Biochemist: The target is a DUF2007 domain-containing protein from unclassified Porticoccaceae: MIEVYRGSDYFEAQLLKGLMEQDGLQVFLHGAALQGGLGEVPALGHLSIAVNDADGDLAGEIIRAYERGDFSLGDD

The starting design is an 88-residue minibinder: SNRQIVEYLHKVVFEMKNHILAMLEDAGLGEDGEDTKKFLRDAEELMEEIENAPLVEPEIDRLLGKAIKLLRLKRRVAREIREAKAAQ

Co-folded model of the target and the binder:
Amino acid sequence: MIEVYRGSDYFEAQLLKGLMEQDGLQVFLHGAALQGGLGEVPALGHLSIAVNDADGDLAGEIIRAYERGDFSLGDD
Amino acid sequence: SNRQIVEYLHKVVFEMKNHILAMLEDAGLGEDGEDTKKFLRDAEELMEEIENAPLVEPEIDRLLGKAIKLLRLKRRVAREIREAKAAQ
């Protein structure tokens, strides 16, 4: 297990997880269990994403592509 | 599976919308801001697109891209709501 992301935005973490799972990665999202998702108890604390060690490079590439906006093809 | 990813994405977009609605309620604000109106409309439209999309990788990638753009708008709307509340 290798940590590839750490942040505080619940929805960013969830979307990154979705991008990685779409590419076939097994993804472990930590810190999201306390959210509830209804807006009355906002997301708190650290959010982290870990993947299998063998997938660390691909997960890193996905995060860099996300940061560049490469997943917005129709709305460039 | 593609179905699981699509269902997950729908849930994430739904939760984004509800988070903004809850922020508006906490601030005692209506849905009057231009960015707020756009966000709520875009969220509803994206949920409909997700519900009707073919379960194939190109469509899922396109929908993920739209959700990322929606998150960026959500962050702007959330900031505007916090600023409006602070001015009360």

Where do they meet?

Structural biologist: Binder helices 1 and 3 cover a helical patch around target F11, L15 and L19, with acidic D9 and E12 at one end and Q22 at the other. Every structure and binding outcome here is computed, not measured.

Biochemist: Take four binder mutations: I to N at position 5, L to I at 9, R to E at 72 and R to Q at 75. I5 touches target Q22, R75 forms salt bridges with target D9 and E12, and the others make marginal contact. Does this design bind better?

Structural biologist: No, predicted binding is worse, with no reliable pose. Losing the salt bridges may contribute, but the mutations can't be separated.

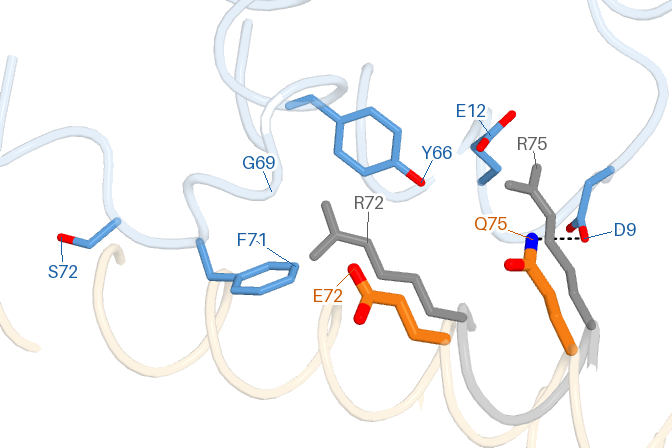
R to Q at 75 and R to E at 72 near target D9, E12 and Y66, with old side chains gray, new ones orange and target residues blue. In every panel, a dashed line is a polar contact in that particular model; some don't hold up in repeat predictions, and the text doesn't count them.

Biochemist: What is expected from I to Y at position 5, which rests against target Q22?

Structural biologist: Binding is predicted to be about unchanged. The ring adds target G18, while binder E15 loses its hydrogen bond to target Y10, perhaps an even trade.

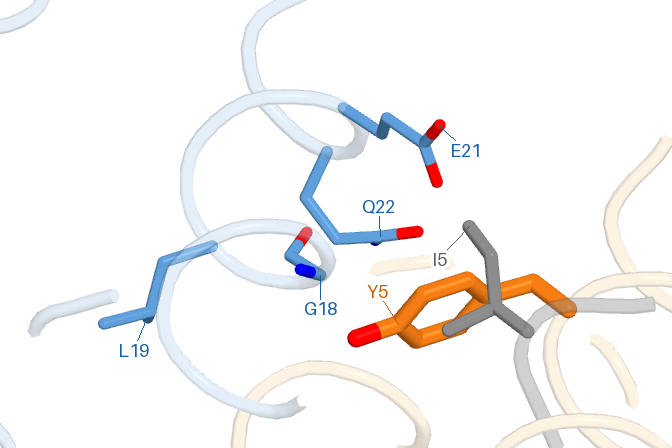
I to Y at 5, beside target G18 and Q22.

Biochemist: M16 touches target F11, and K69 target D75. Should we expect improvement from M to Y at position 16 plus K to Y at 69?

Structural biologist: No, expect a steep decline. The binder can't be placed with confidence; tyrosine at 16 may crowd target F11.

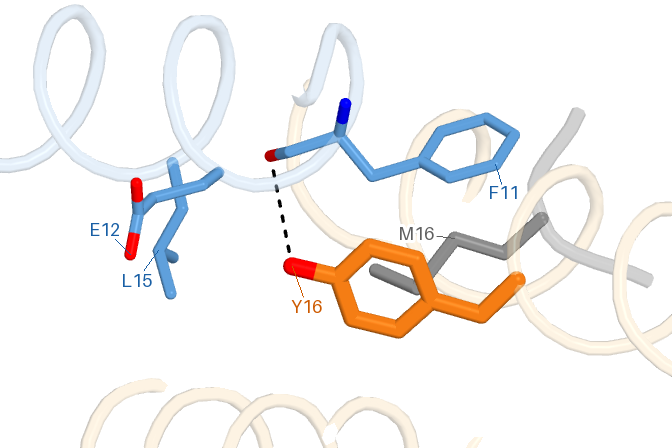
M to Y at 16, near target F11, E12 and L15.

Biochemist: L64 covers target L19 and Q22, and L71 target F11, E12 and L15. Does L to R at both positions hurt or help?

Structural biologist: It hurts badly in the prediction, leaving no convincing pose. Burying two charges against a hydrophobic patch is probably costly.

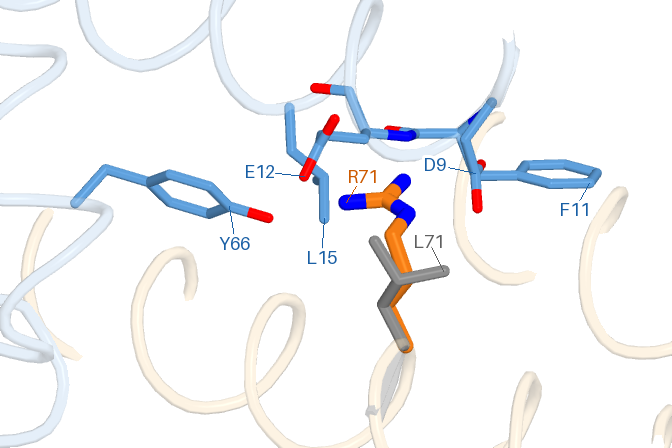
L to R at 71, laid onto the earlier design's pose beside target F11, E12 and L15.

Biochemist: Consider L to Y at position 64, over target L19 and Q22, with K to R at 11, which lacks a stable contact. Is binding raised, lowered or preserved?

Structural biologist: Predicted binding rises, so this becomes the parent sequence for further mutations. Y64 lies across target L15, G18 and L19, and binder M16 gains target L15. R11 stays unengaged, suggesting the benefit comes from the ring filling space over glycine, though it isn't isolated.

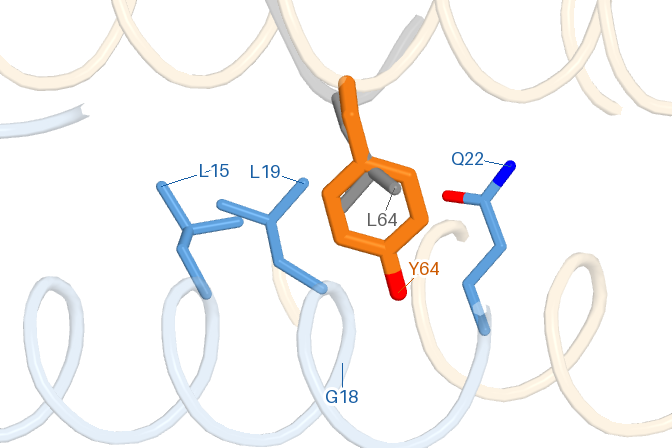
L to Y at 64, with target L15, G18, L19 and Q22.

Biochemist: How does binding shift, if at all, with G to L at position 65 and L to Y at 71? G65 grazes target F71, while binder L71 sits among target F11, E12 and L15.

Structural biologist: Computed binding shifts far downward, without a trustworthy pose. Either replacement could be too bulky.

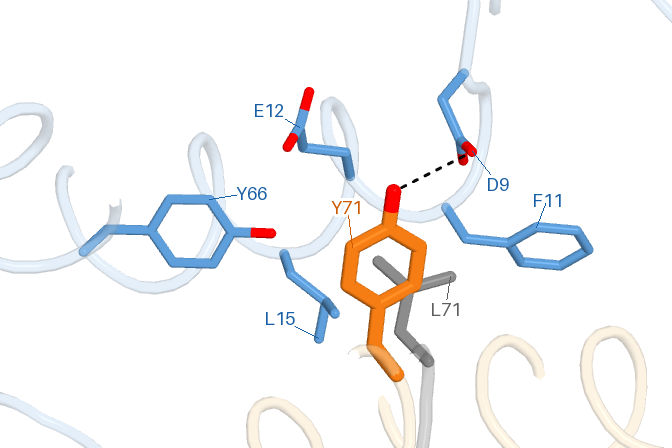
L to Y at 71, near target F11, E12 and L15.

Biochemist: L9 only brushes target L15. Does L to I at position 9 alone improve binding?

Structural biologist: No, modelled binding is worse. Position 9 and binder M16 both lose target L15, although Y64 gains target Q22 and a hydrogen bond to target G18's backbone. Isoleucine's branching near the backbone may disturb helix packing.

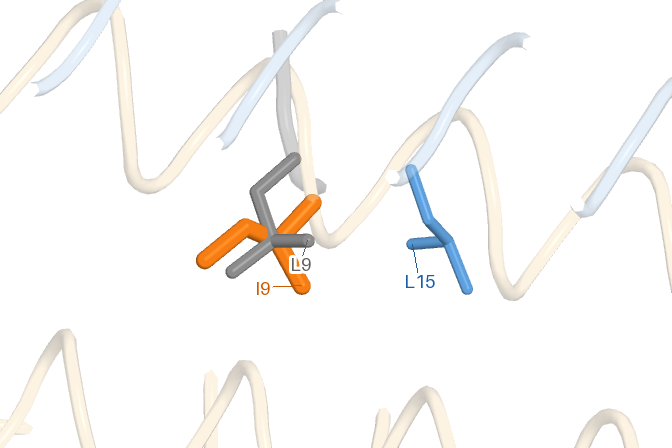
L to I at 9, near target L15.

Biochemist: Y8 hydrogen-bonds to target Q14 and covers G18; R75 pairs with the target's two acids. What is the outlook for Y to T at position 8 with R to I at 75?

Structural biologist: The predicted outcome is much weaker binding. Both replacements hardly reach the target. Binder R11 and V12 pick up target Y10 and F11 respectively, apparently too little to replace two polar anchors.

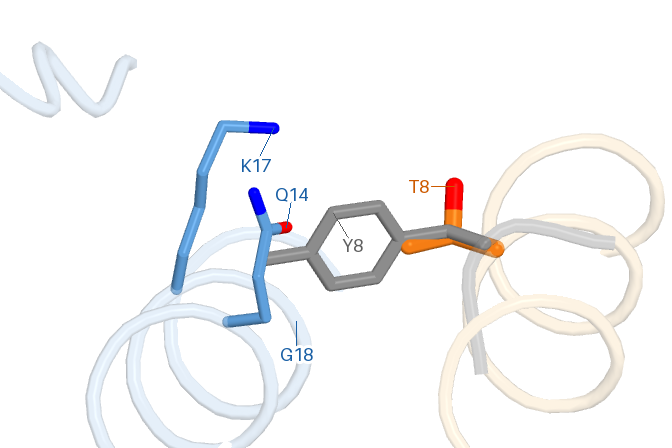
Y to T at 8, with target Q14, K17 and G18.

Biochemist: Should Y to L at position 64 with G to A at 65 improve things? The tyrosine spans target L15, G18 and L19, and the glycine skims target F71.

Structural biologist: No, expect a decline. A65 now meets target F71, but L64 trades target L15 for Q22, and binder Y8 loses target G18. That fits the ring at 64 being useful.

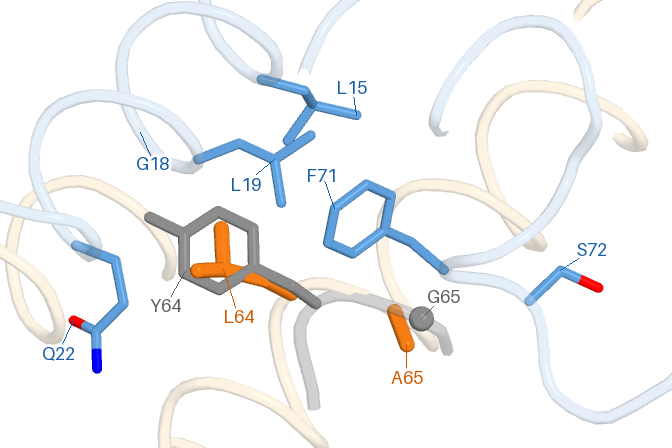
Y to L at 64 and G to A at 65, near target L15, L19 and F71.

Biochemist: D26 has no lasting target contact. Does D to G at position 26 hurt or help?

Structural biologist: Neither, by prediction. Glycine makes no lasting contact either, so the interface presumably doesn't notice.

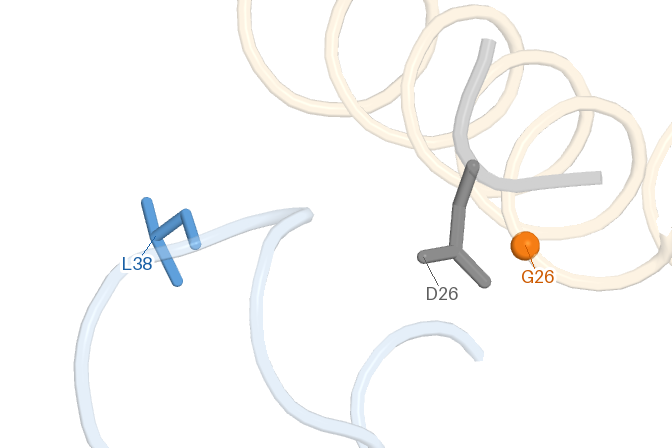
D to G at 26, with target L38.

Biochemist: R72 just reaches target Y66 and G69. Does R to E at position 72 alone raise, lower or preserve binding?

Structural biologist: It raises predicted binding and joins the parent sequence. E72 only grazes target S72, which binder I68 now leans on. Removing arginine may let that target loop settle closer. A helpful mutation can thus hide in a losing combination, as in the first design.

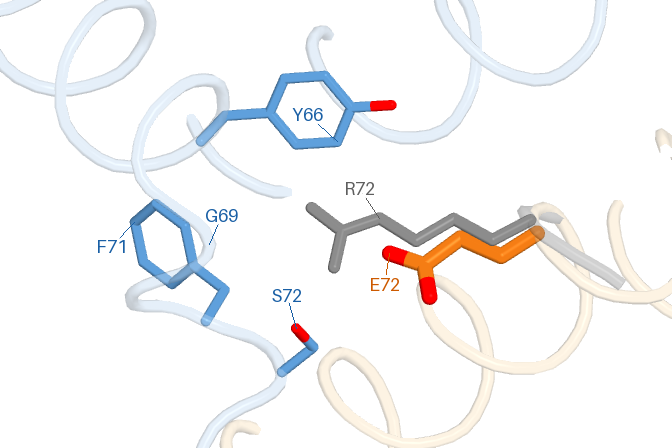
R to E at 72, near target Y66, G69 and S72.

Biochemist: H19 touches target F11, and E72 grazes target S72. Does binding shift with H to I at position 19 and E to Y at 72?

Structural biologist: It is predicted to shift downward. I19 keeps target F11 and Y72 brushes target Y66, but binder M16 loses target L15 and I68 loses target S72. Those indirect losses may be responsible.

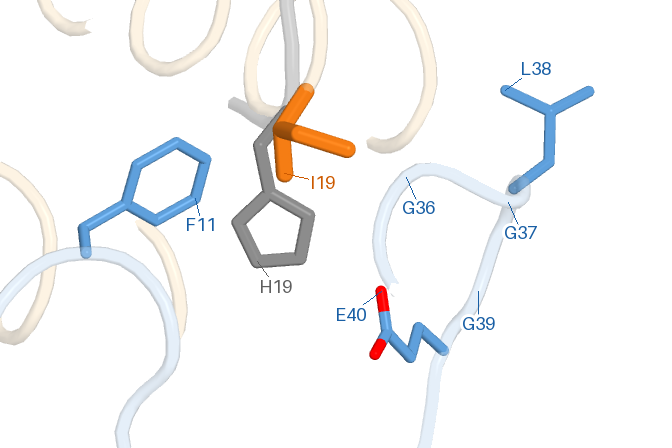
H to I at 19, near target F11 and L38.

Biochemist: Now Y to G at position 8, E to K at 15, E to R at 57 and A to V at 67. On the target, Y8 holds Q14 and G18, E15 meets Y10 and F11, E57 lies near like-charged D23, and A67 touches L15. Is binding better?

Structural biologist: No, it is computed to be far worse, with no dependable pose. Glycine removes the Y8 ring and may loosen the helix, though the other mutations could contribute.

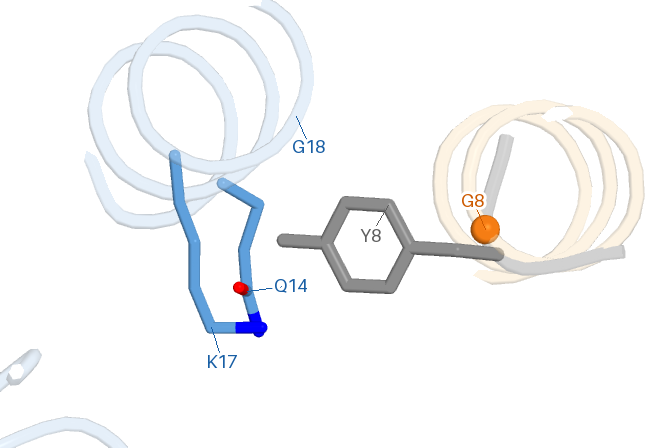
Y to G at 8, laid onto the earlier design's pose beside target Q14 and G18.

Biochemist: D61 hydrogen-bonds to target Q22. What is expected of D to R at position 61?

Structural biologist: Binding is expected to stay much the same. Arginine scarcely contacts Q22, suggesting that bond is worth little.

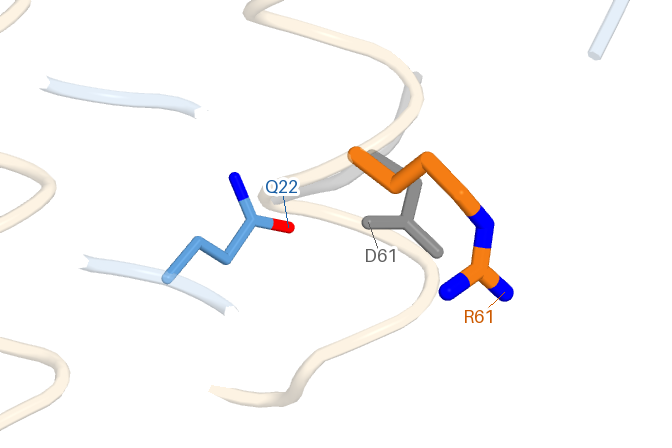
D to R at 61, beside target Q22.

Biochemist: Should we expect a gain from L to Y at position 9, at the fringe of target L15?

Structural biologist: No, expect a large decline. Y9 hydrogen-bonds to target Q22 and the backbone of G18 and L19, but binder Y64 loses target G18, and I68 loses target F71 and S72. The new ring seems to displace more valuable packing.

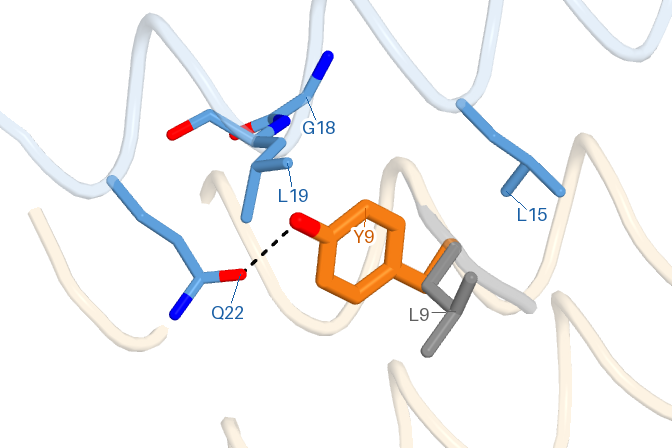
L to Y at 9, with target G18, L19 and Q22.

Biochemist: Take I to T at position 5, E to S at 57, K to Y at 69 and R to S at 82. I5 touches target Q22, E57 neighbours target D23, K69 now meets target S72, and R82 has no steady partner. Does binding rise, fall or hold?

Structural biologist: Modelled binding rises, and all four enter the parent sequence. T5 keeps target Q22, and Y69 rests on target L73 and G74. Binder R62 also reaches target L73, and G65 forms a backbone-to-backbone hydrogen bond with it. Loop engagement and reduced repulsion at 57 plausibly help, but neither is isolated.

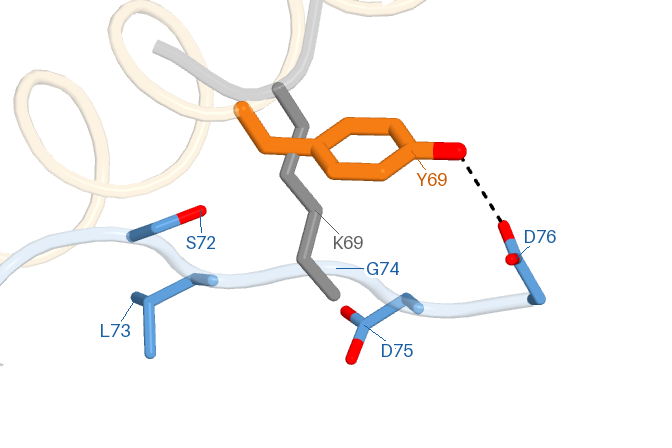
K to Y at 69, near target S72, L73 and G74.

Biochemist: Do K to I at position 66, I to T at 68, Y to L at 69 and R to K at 75 hurt or help? On the target, K66 skims L73; I68 contacts L19, Y66, F71 and S72; Y69 covers L73 and G74; and R75 bridges D9 and E12.

Structural biologist: They are predicted to hurt greatly. I66 and L69 are disengaged, T68 makes only glancing contact, and K75 pairs with target E12 alone. The hold on target L73 disappears too, so several losses probably add up.

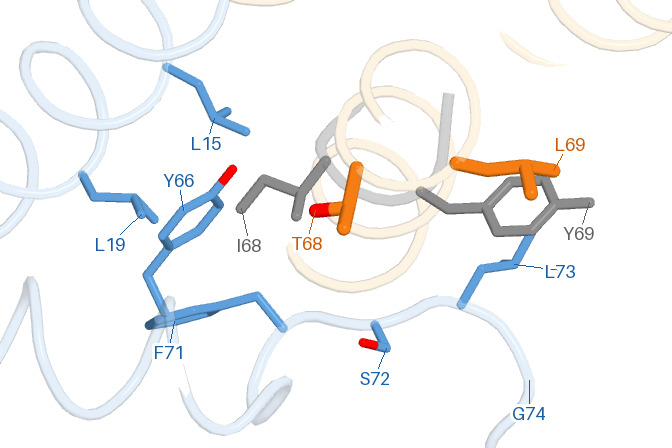
I to T at 68 and Y to L at 69, with target L19, F71 and L73.

Biochemist: R62 and G65 both engage target L73. How does binding shift, if at all, with R to K at position 62 and G to S at 65?

Structural biologist: Downward, in the prediction. Both lose L73, and S65 bonds to target F71's backbone instead. Binder I68 and Y69 also shed contacts, suggesting the loop sits less snugly.

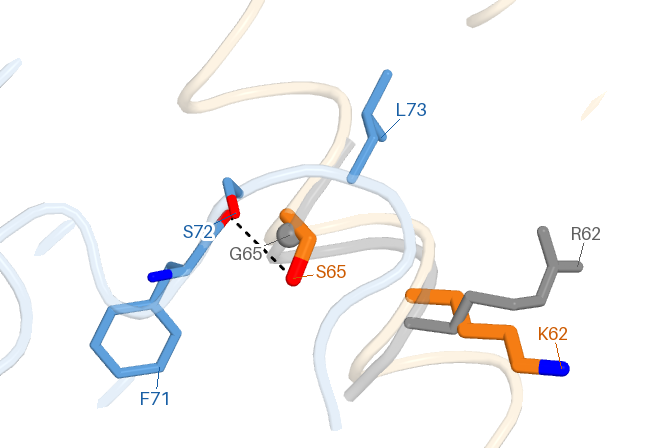
G to S at 65 and R to K at 62, near target F71, S72 and L73.

Biochemist: In this parent sequence, D61 only brushes target Q22. Does D to R at position 61 improve binding here?

Structural biologist: No, predicted binding stays about the same. Arginine finds no stable partner, again suggesting a peripheral position.

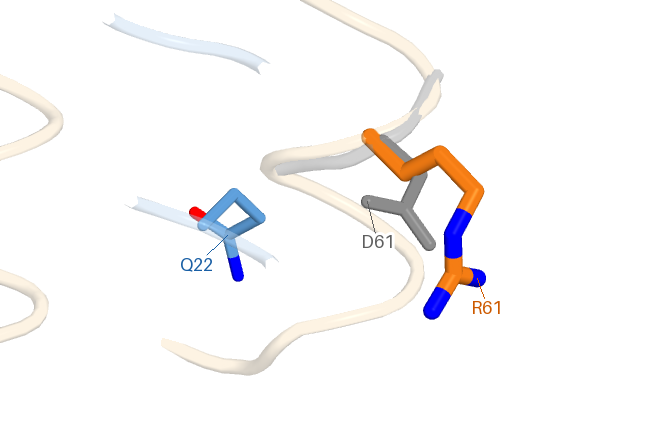
D to R at 61, with target Q22.

Biochemist: Which design ranks best overall?

Structural biologist: The one carrying T5, R11, S57, Y64, Y69, E72 and S82. It has a confidently modelled interface and is predicted to bind far better than the start: SNRQTVEYLHRVVFEMKNHILAMLEDAGLGEDGEDTKKFLRDAEELMEEIENAPLVSPEIDRLYGKAIYLLELKRRVAREISEAKAAQ

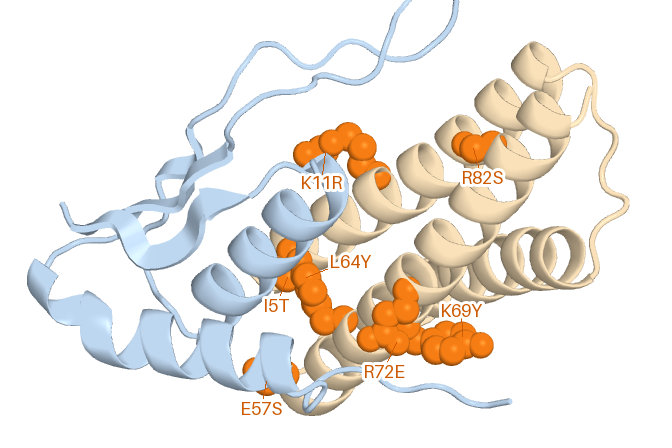
The final complex, with the target pale blue, the binder pale orange and side chains that differ from the start as orange spheres.

Biochemist: So what does this target want from a binder?

Structural biologist: The predictions favor a hydrophobic centre: binder M16 and L71 against target F11, small A67 against target L15, aromatic Y64 over target G18, and I68 between target L19 and the loop. Around it, they favor binder Y8 hydrogen-bonding to target Q14 and R75 reaching both target D9 and E12. Along the target's S72 to G74 loop, the preferred binder combination is R62, G65, Y69 and E72.

They disfavor isoleucine or tyrosine in place of binder L9, and combinations that put charge or extra bulk at 71, enlarge G65, or shorten Y8, I68 or R75. Binder positions 26 and 61 appear tolerant. Extra hydrogen bonds seem to be poor compensation when the central packing is disturbed.